The target is CutA1, a bacterial divalent ion tolerance protein.

Target sequence: MHQIVLCNCPDESVAKMIAEKLITDQLAACVNILPKMTSVYRWQGKVACDEEVMLMIKSKQQLFSQLEQAIIKLHPYEVVEIIALNIQQGNELYLNWITDSVKNN

Starting binder: GPLTPAEQDRIIAELERLVAAGEDLEGVARLYQRYMEAFRSDYYNRVKDEHARRFFLRLAQLYIEADNRVKAAAAQ

Modelled complex:
């Protein structure tokens, strides 16, 4: 039910902008903006190596479609890296806080 | 063709005026979508252009402000 959604952003400015909008719209309870990282990937037949910033987003499965669309609306990439991981278990008070901090479906 | 820096500045100034006045906020969202789609298609070239990068960020900020105001008005 609860999910961590991972999303890669090109820089901290994009990451902050997306994170704040997700919180404002109650699509996420919390967004961690991780330190800059190196991403290595294949794009248009070539190996690319860029610095990126990852968002770690705490939300719930029922909001994923809305959360994904909100990210895509603001994200500068044509193909946005967004993946969700189900939270198998966690501290009950923390998980309840996630539920209470996000909008209903 | 691609927008010149002067055209980018004029677009931002007009959108800033519309958002500040609360005028045609849905139109701001439509203009945002059009310009962002063009930016995405050429992102890797445009990210090296500091003026274009600032244009994108400001454009997105204006969209967010407009969207927040539309949602706030709908909640009344």

Every structure and binding effect described here comes from prediction, not measurement.

Q: Is p.Arg40Leu an improvement over the starting binder, our first incumbent?

A: No, it is predicted to be a large step backward. From the binder's second helix, Arg40 hydrogen-bonds to the backbone of target Ile72, Lys73 and His75 and lies against Pro76, Tyr77 and Glu78. Leucine's side chain cannot make such bonds, which may explain why the variant has no reliable placement on the target.

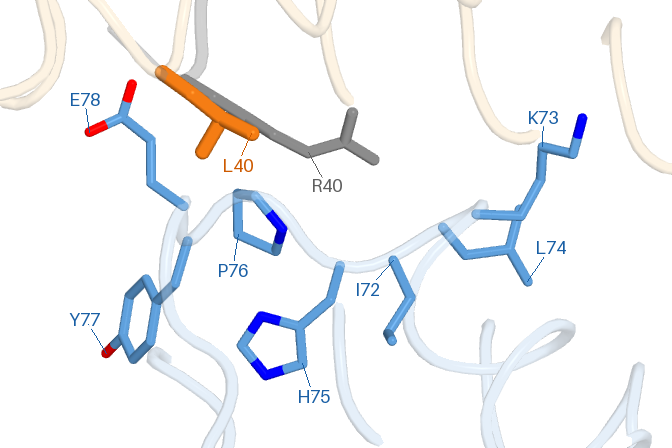
The p.Arg40Leu variant is laid onto the earlier pose beside target Ile72 to Glu78, with the old side chain gray, the new one orange and target residues blue. Throughout, dashed lines are the polar contacts of just the one model drawn; only those that persist from model to model count as bonds in the text.

Q: What is the net effect of p.Met36Leu on binding?

A: Essentially none is predicted, so methionine stays. In the second helix, Met36 only grazes target Pro76, and leucine merely brushes Lys73, His75 and Pro76. Some contacts shift elsewhere, but either hydrophobic side chain seems adequate here.

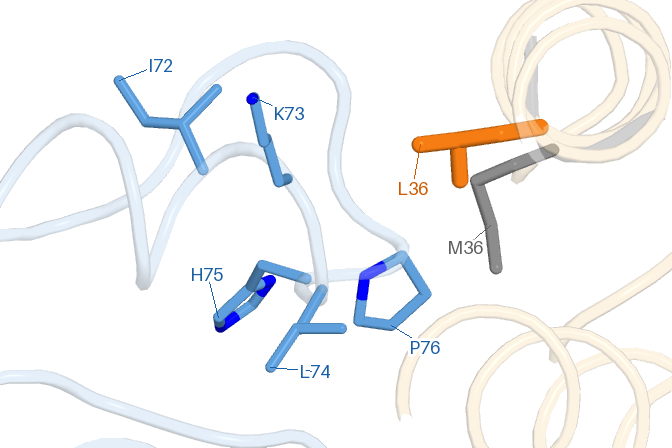
The p.Met36Leu edit is shown beside target Ile72 to Pro76.

Q: Does p.Arg40Phe undermine what the incumbent does well?

A: Yes, predicted binding weakens. The ring still rests on target Pro76 and Tyr77, but arginine's backbone hydrogen bonds vanish, and binder Phe39 and Phe56 lose their respective contacts with target Pro76 and Val14. Bulk apparently cannot replace hydrogen-bond donors here.

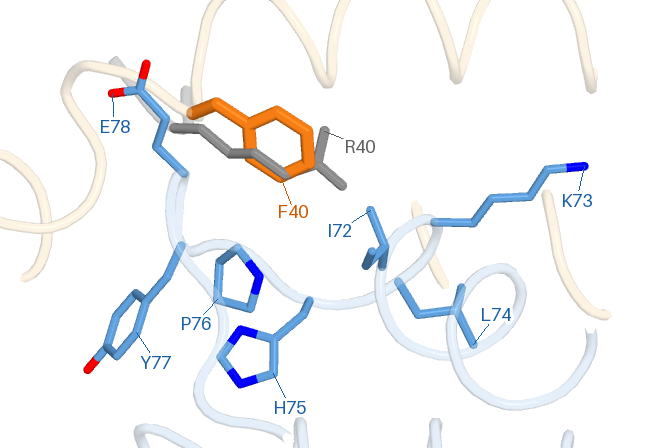
The p.Arg40Phe edit is shown with target Ile72 to Glu78.

Q: How should p.Asp67Gly rank against the incumbent?

A: Below it in predicted binding. Asp67, in the binder's third helix, lies against target Lys21 and forms a salt bridge with it. Glycine makes no lasting contact, and binder Asn68 also loses its hydrogen bond to that lysine. These losses probably outweigh the packing gained by binder Phe56 and Leu57.

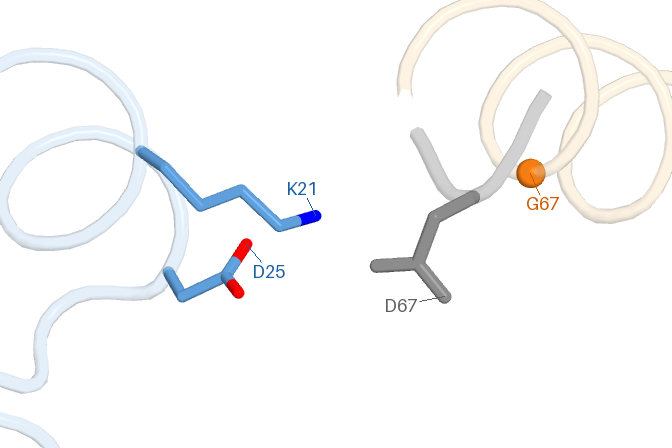
The p.Asp67Gly edit is shown with target Lys21 and Asp25.

Q: Is p.Tyr44Gly an improvement over the incumbent?

A: Yes, a large predicted improvement, and it becomes the incumbent. In the binder's loop, Tyr44 leans on target Trp43, whereas Gly44 makes a backbone-to-backbone hydrogen bond with target Glu78. Binder Asn45 now meets target Tyr77 and bonds to the backbone of Glu78 and Val79, although binder Phe39 and Tyr43 give up some packing. Glycine's flexibility plausibly lets the loop settle against the target's main chain.

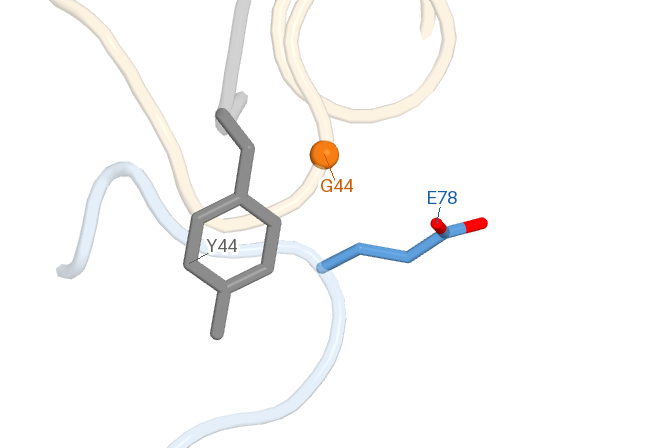
The p.Tyr44Gly edit is shown near target Glu78, with the old binder laid onto the new pose.

Q: What is the net effect of altering this new incumbent with p.Lys71Leu?

A: A net loss in modelled binding. Lys71, in the third helix, forms a salt bridge with target Asp25 while sitting near the like charge of target Lys21. Leucine holds on to neither, suggesting that the bridge is worth more than the repulsion costs.

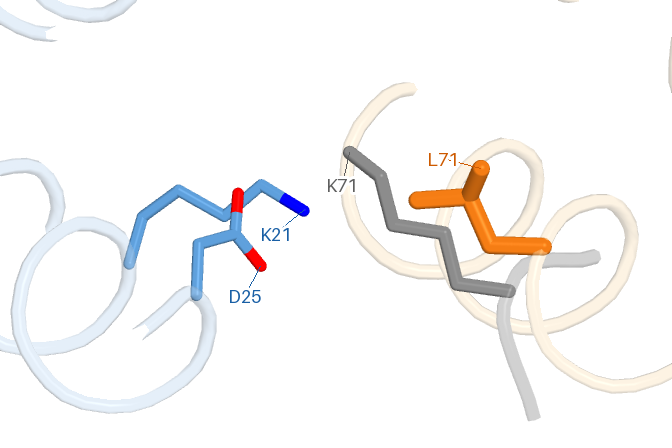
The p.Lys71Leu edit is shown with target Lys21 and Asp25.

Q: Does p.Leu57Asn undermine the incumbent?

A: Yes, it is expected to bind less well. From the third helix, Leu57 packs against target Ser13 and Met17, which asparagine only skims. Binder Arg46, Phe56 and Ile64 lose contacts too. A polar amide is probably a poor partner for the greasy methionine.

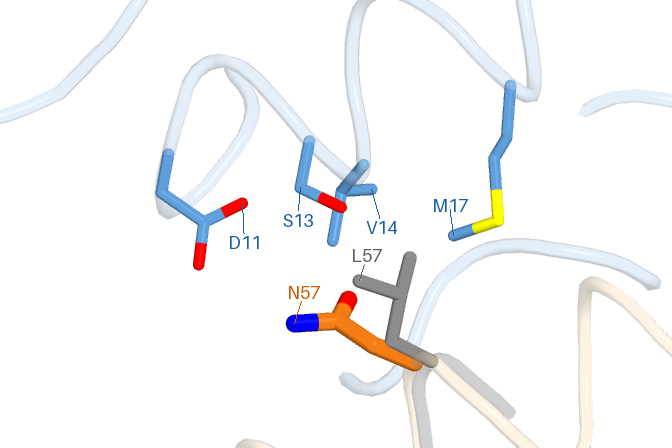
The p.Leu57Asn edit is shown with target Asp11, Ser13, Val14 and Met17.

Q: Where does p.Phe39Lys rank against the incumbent?

A: Far below it, by prediction. Phe39, in the second helix, now hardly reaches target Pro76, while lysine presses against it and bonds to the backbone of His75 and Pro76. Binder Arg46 gains contacts as well. However, binder Gly44 loses its bond to target Glu78, Arg40 its bond to target Lys73, and Asn45 its packing with target Tyr77. The new contacts seem to displace more valuable ones.

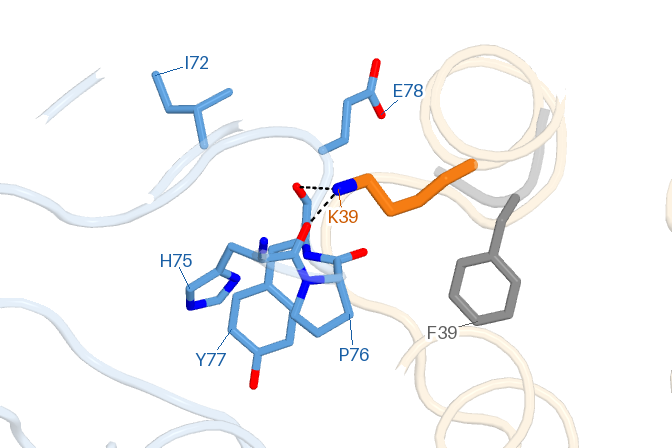
The p.Phe39Lys edit is shown with target Ile72 and His75 to Glu78.

Q: Is p.Phe56Arg an improvement?

A: No, it is a large computed step backward. Phe56, in the third helix, nestles among target Val14, Met17, Leu74, His75 and Pro76. The arginine variant yields no trustworthy pose, perhaps because a long, charged side chain fits badly in this largely nonpolar pocket.

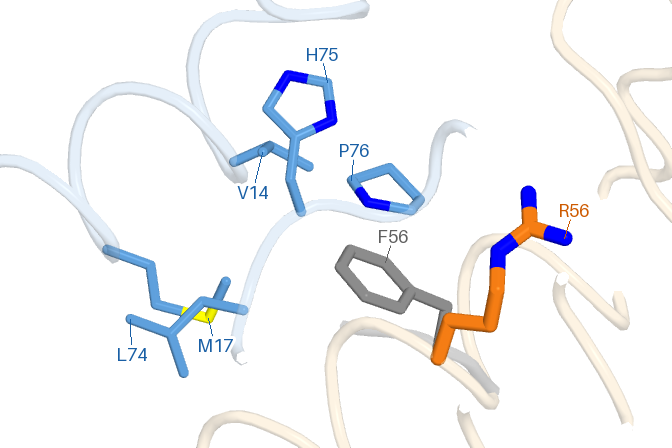
The p.Phe56Arg edit is shown with target Val14, Met17 and Leu74 to Pro76.

Q: What is the net effect of p.Phe56His?

A: A net gain in predicted binding, and the edit is carried forward. Histidine packs less widely than phenylalanine, but it keeps target Val14 and Pro76 and adds a hydrogen bond to the backbone of Leu74. A compact ring with a polar edge appears to suit the pocket.

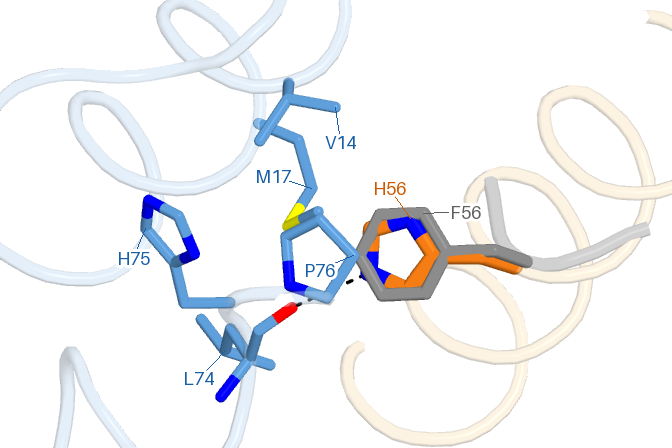
The p.Phe56His edit is shown with target Val14, Met17 and Leu74 to Pro76.

Q: Does p.His56Trp undermine what the incumbent does well?

A: Yes, predicted binding falls sharply. Tryptophan touches target Pro10 as well as Val14 and Pro76, but the bond to the Leu74 backbone is gone. Since phenylalanine also lacks that bond, the larger ring's bulk may add to the penalty.

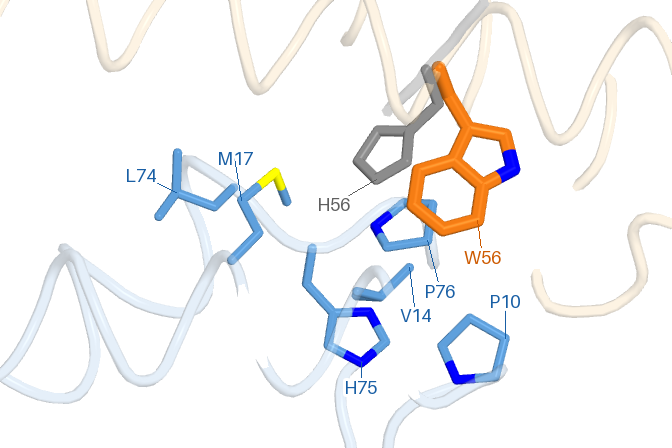
The p.His56Trp edit is shown with target Pro10, Val14, Met17 and Leu74 to Pro76.

Q: How should p.Ser41Arg be ranked?

A: Level with the incumbent in predicted binding, so serine stays. Neither side chain at this second-helix position makes sustained contact with the target, so the added charge presumably finds nothing to act on.

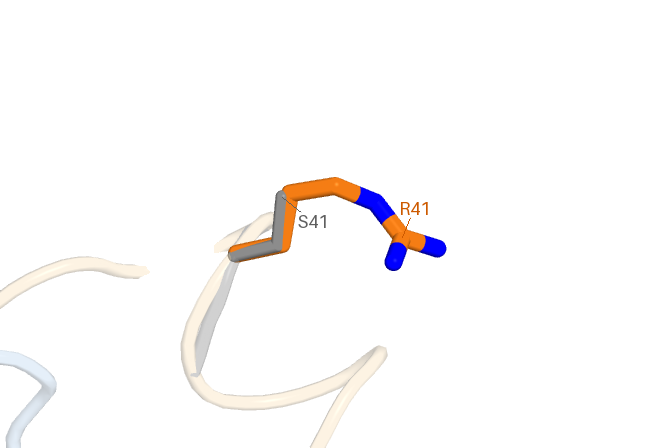
The p.Ser41Arg edit is shown with no target residue near enough to draw.

Q: Is p.Gly44Lys an improvement over the incumbent?

A: No, it is a predicted step backward. Lysine lies against target Tyr77, and binder Tyr43 regains packing, but the backbone bond from position 44 to target Glu78 disappears. Binder Asn45 also lets go of target Tyr77, Glu78 and Val79. A side chain here seems to disfavor the loop shape that glycine allows.

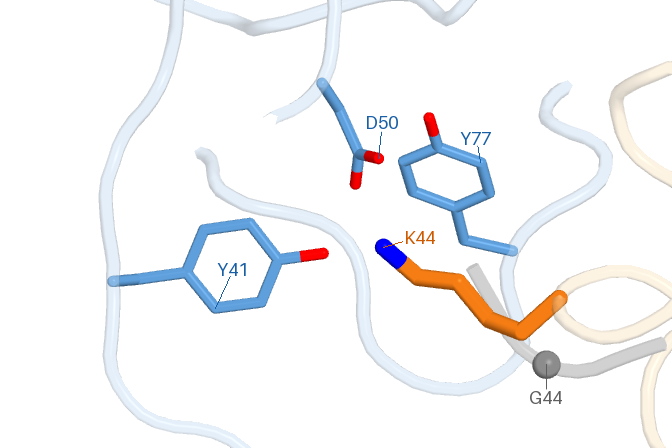
The p.Gly44Lys edit is shown with target Tyr41, Asp50 and Tyr77, with the old binder laid onto the new pose.

Q: What is the net effect of p.Phe55Tyr?

A: No appreciable change is computed, and phenylalanine is kept. Although it adjoins His56 in the binder's third helix, position 55 does not steadily engage the target with either ring.

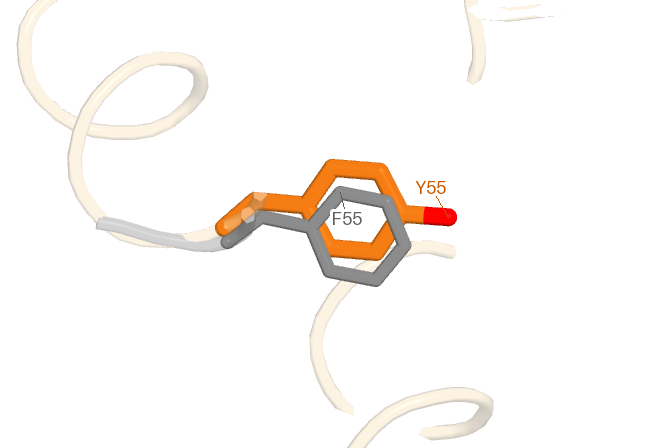
The p.Phe55Tyr edit is shown with no target residue within drawing range.

Q: Does p.Gln33Asp undermine the incumbent?

A: No, it builds on it, improving predicted binding and becoming the new incumbent. Gln33, in the second helix, makes only glancing contact with target Lys73, whereas aspartate forms a salt bridge with it. Pairing the charges is the likely source of the gain.

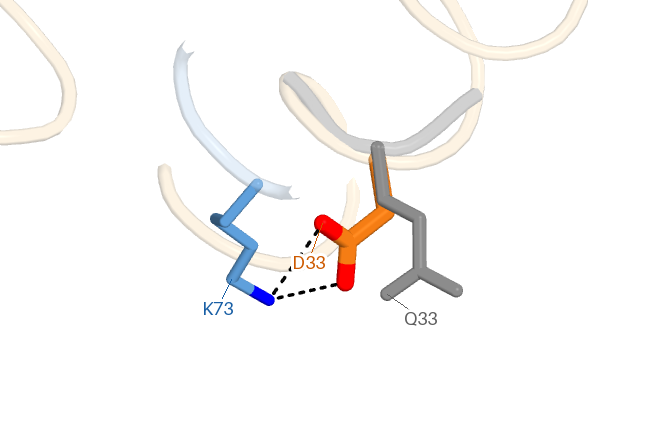
The p.Gln33Asp edit is shown with target Lys73.

Q: With binder Asp33 in place, how does p.His56Trp rank?

A: Far below the incumbent in modelled binding. In this trial tryptophan contacts target Val14, Met17 and Pro76, and again forfeits the bond to Leu74. A salt bridge elsewhere apparently does not relieve the poor fit.

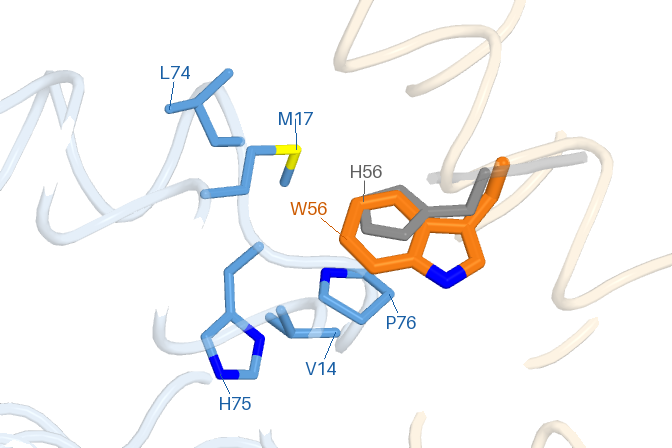
The p.His56Trp edit is shown with target Val14, Met17 and Leu74 to Pro76.

Q: Is p.Gly44Ala an improvement?

A: No, it is expected to be a step backward. Alanine loses the backbone bond to target Glu78 and makes no stable contact in return. That even a methyl group carries a cost suggests the loop needs glycine's small size or backbone freedom.

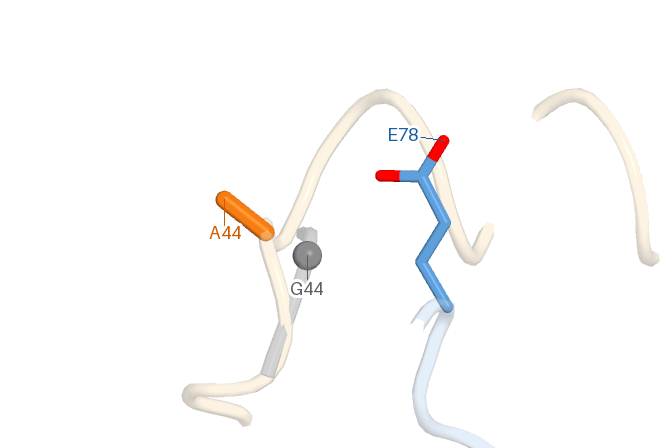
The p.Gly44Ala edit is shown with target Glu78.

Q: What is the net effect of p.Arg53Lys?

A: Predicted binding is about the same, so arginine stays. Arg53, in the third helix, forms a salt bridge with target Asp11, which lysine scarcely reaches. The contacts do not explain why this costs so little, though the retained positive charge may help.

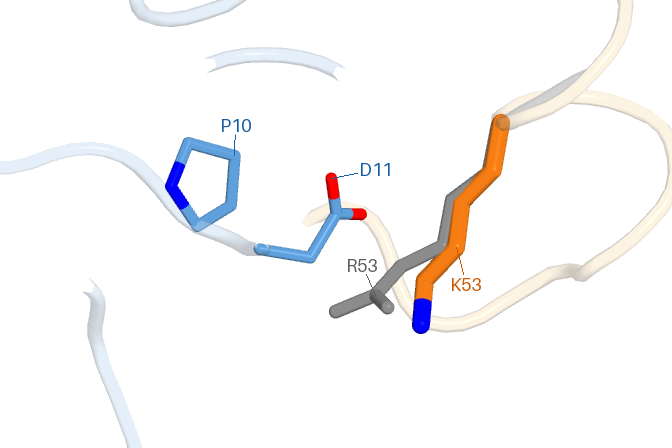
The p.Arg53Lys edit is shown with target Pro10 and Asp11.

The best design overall carries p.Gln33Asp/p.Tyr44Gly/p.Phe56His. It is predicted to bind far better than the start, with a confidently modelled interface.

Final binder: GPLTPAEQDRIIAELERLVAAGEDLEGVARLYDRYMEAFRSDYGNRVKDEHARRFHLRLAQLYIEADNRVKAAAAQ

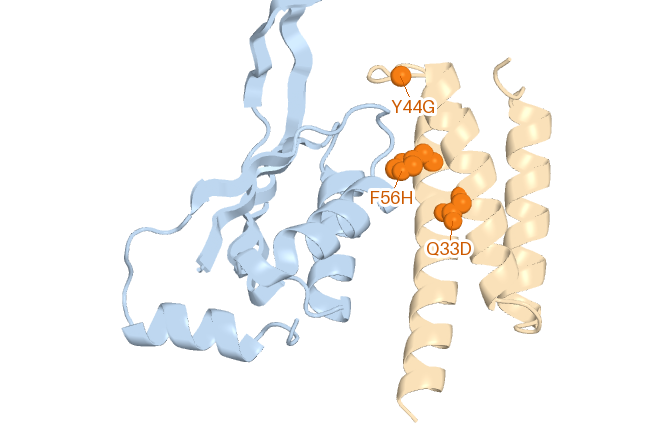
The final complex is shown with the target pale blue, the binder pale orange and side chains that differ from the start as orange spheres.

So what does this target want from a binder? The predictions favor hydrogen bonds to its backbone from Ile72 to Val79. On the binder, that means arginine at 40, a compact hydrogen-bonding histidine at 56, and glycine at 44, which appears to bring Asn45 into play. They also favor complementary charges, with binder Asp33, Asp67 and Lys71 facing target Lys73, Lys21 and Asp25 respectively, and a hydrophobic leucine at 57 against target Met17.

Binder positions 36, 41, 53 and 55 tolerate the edits tried without predicted benefit. The predictions argue against hydrophobic replacements at 40 or 71, lysine at 39, a side chain at 44, arginine or tryptophan at 56, asparagine at 57 and glycine at 67. Above all, they disfavor extra contacts bought at the expense of the backbone hydrogen bonds made from positions 40, 44, 45 and 56.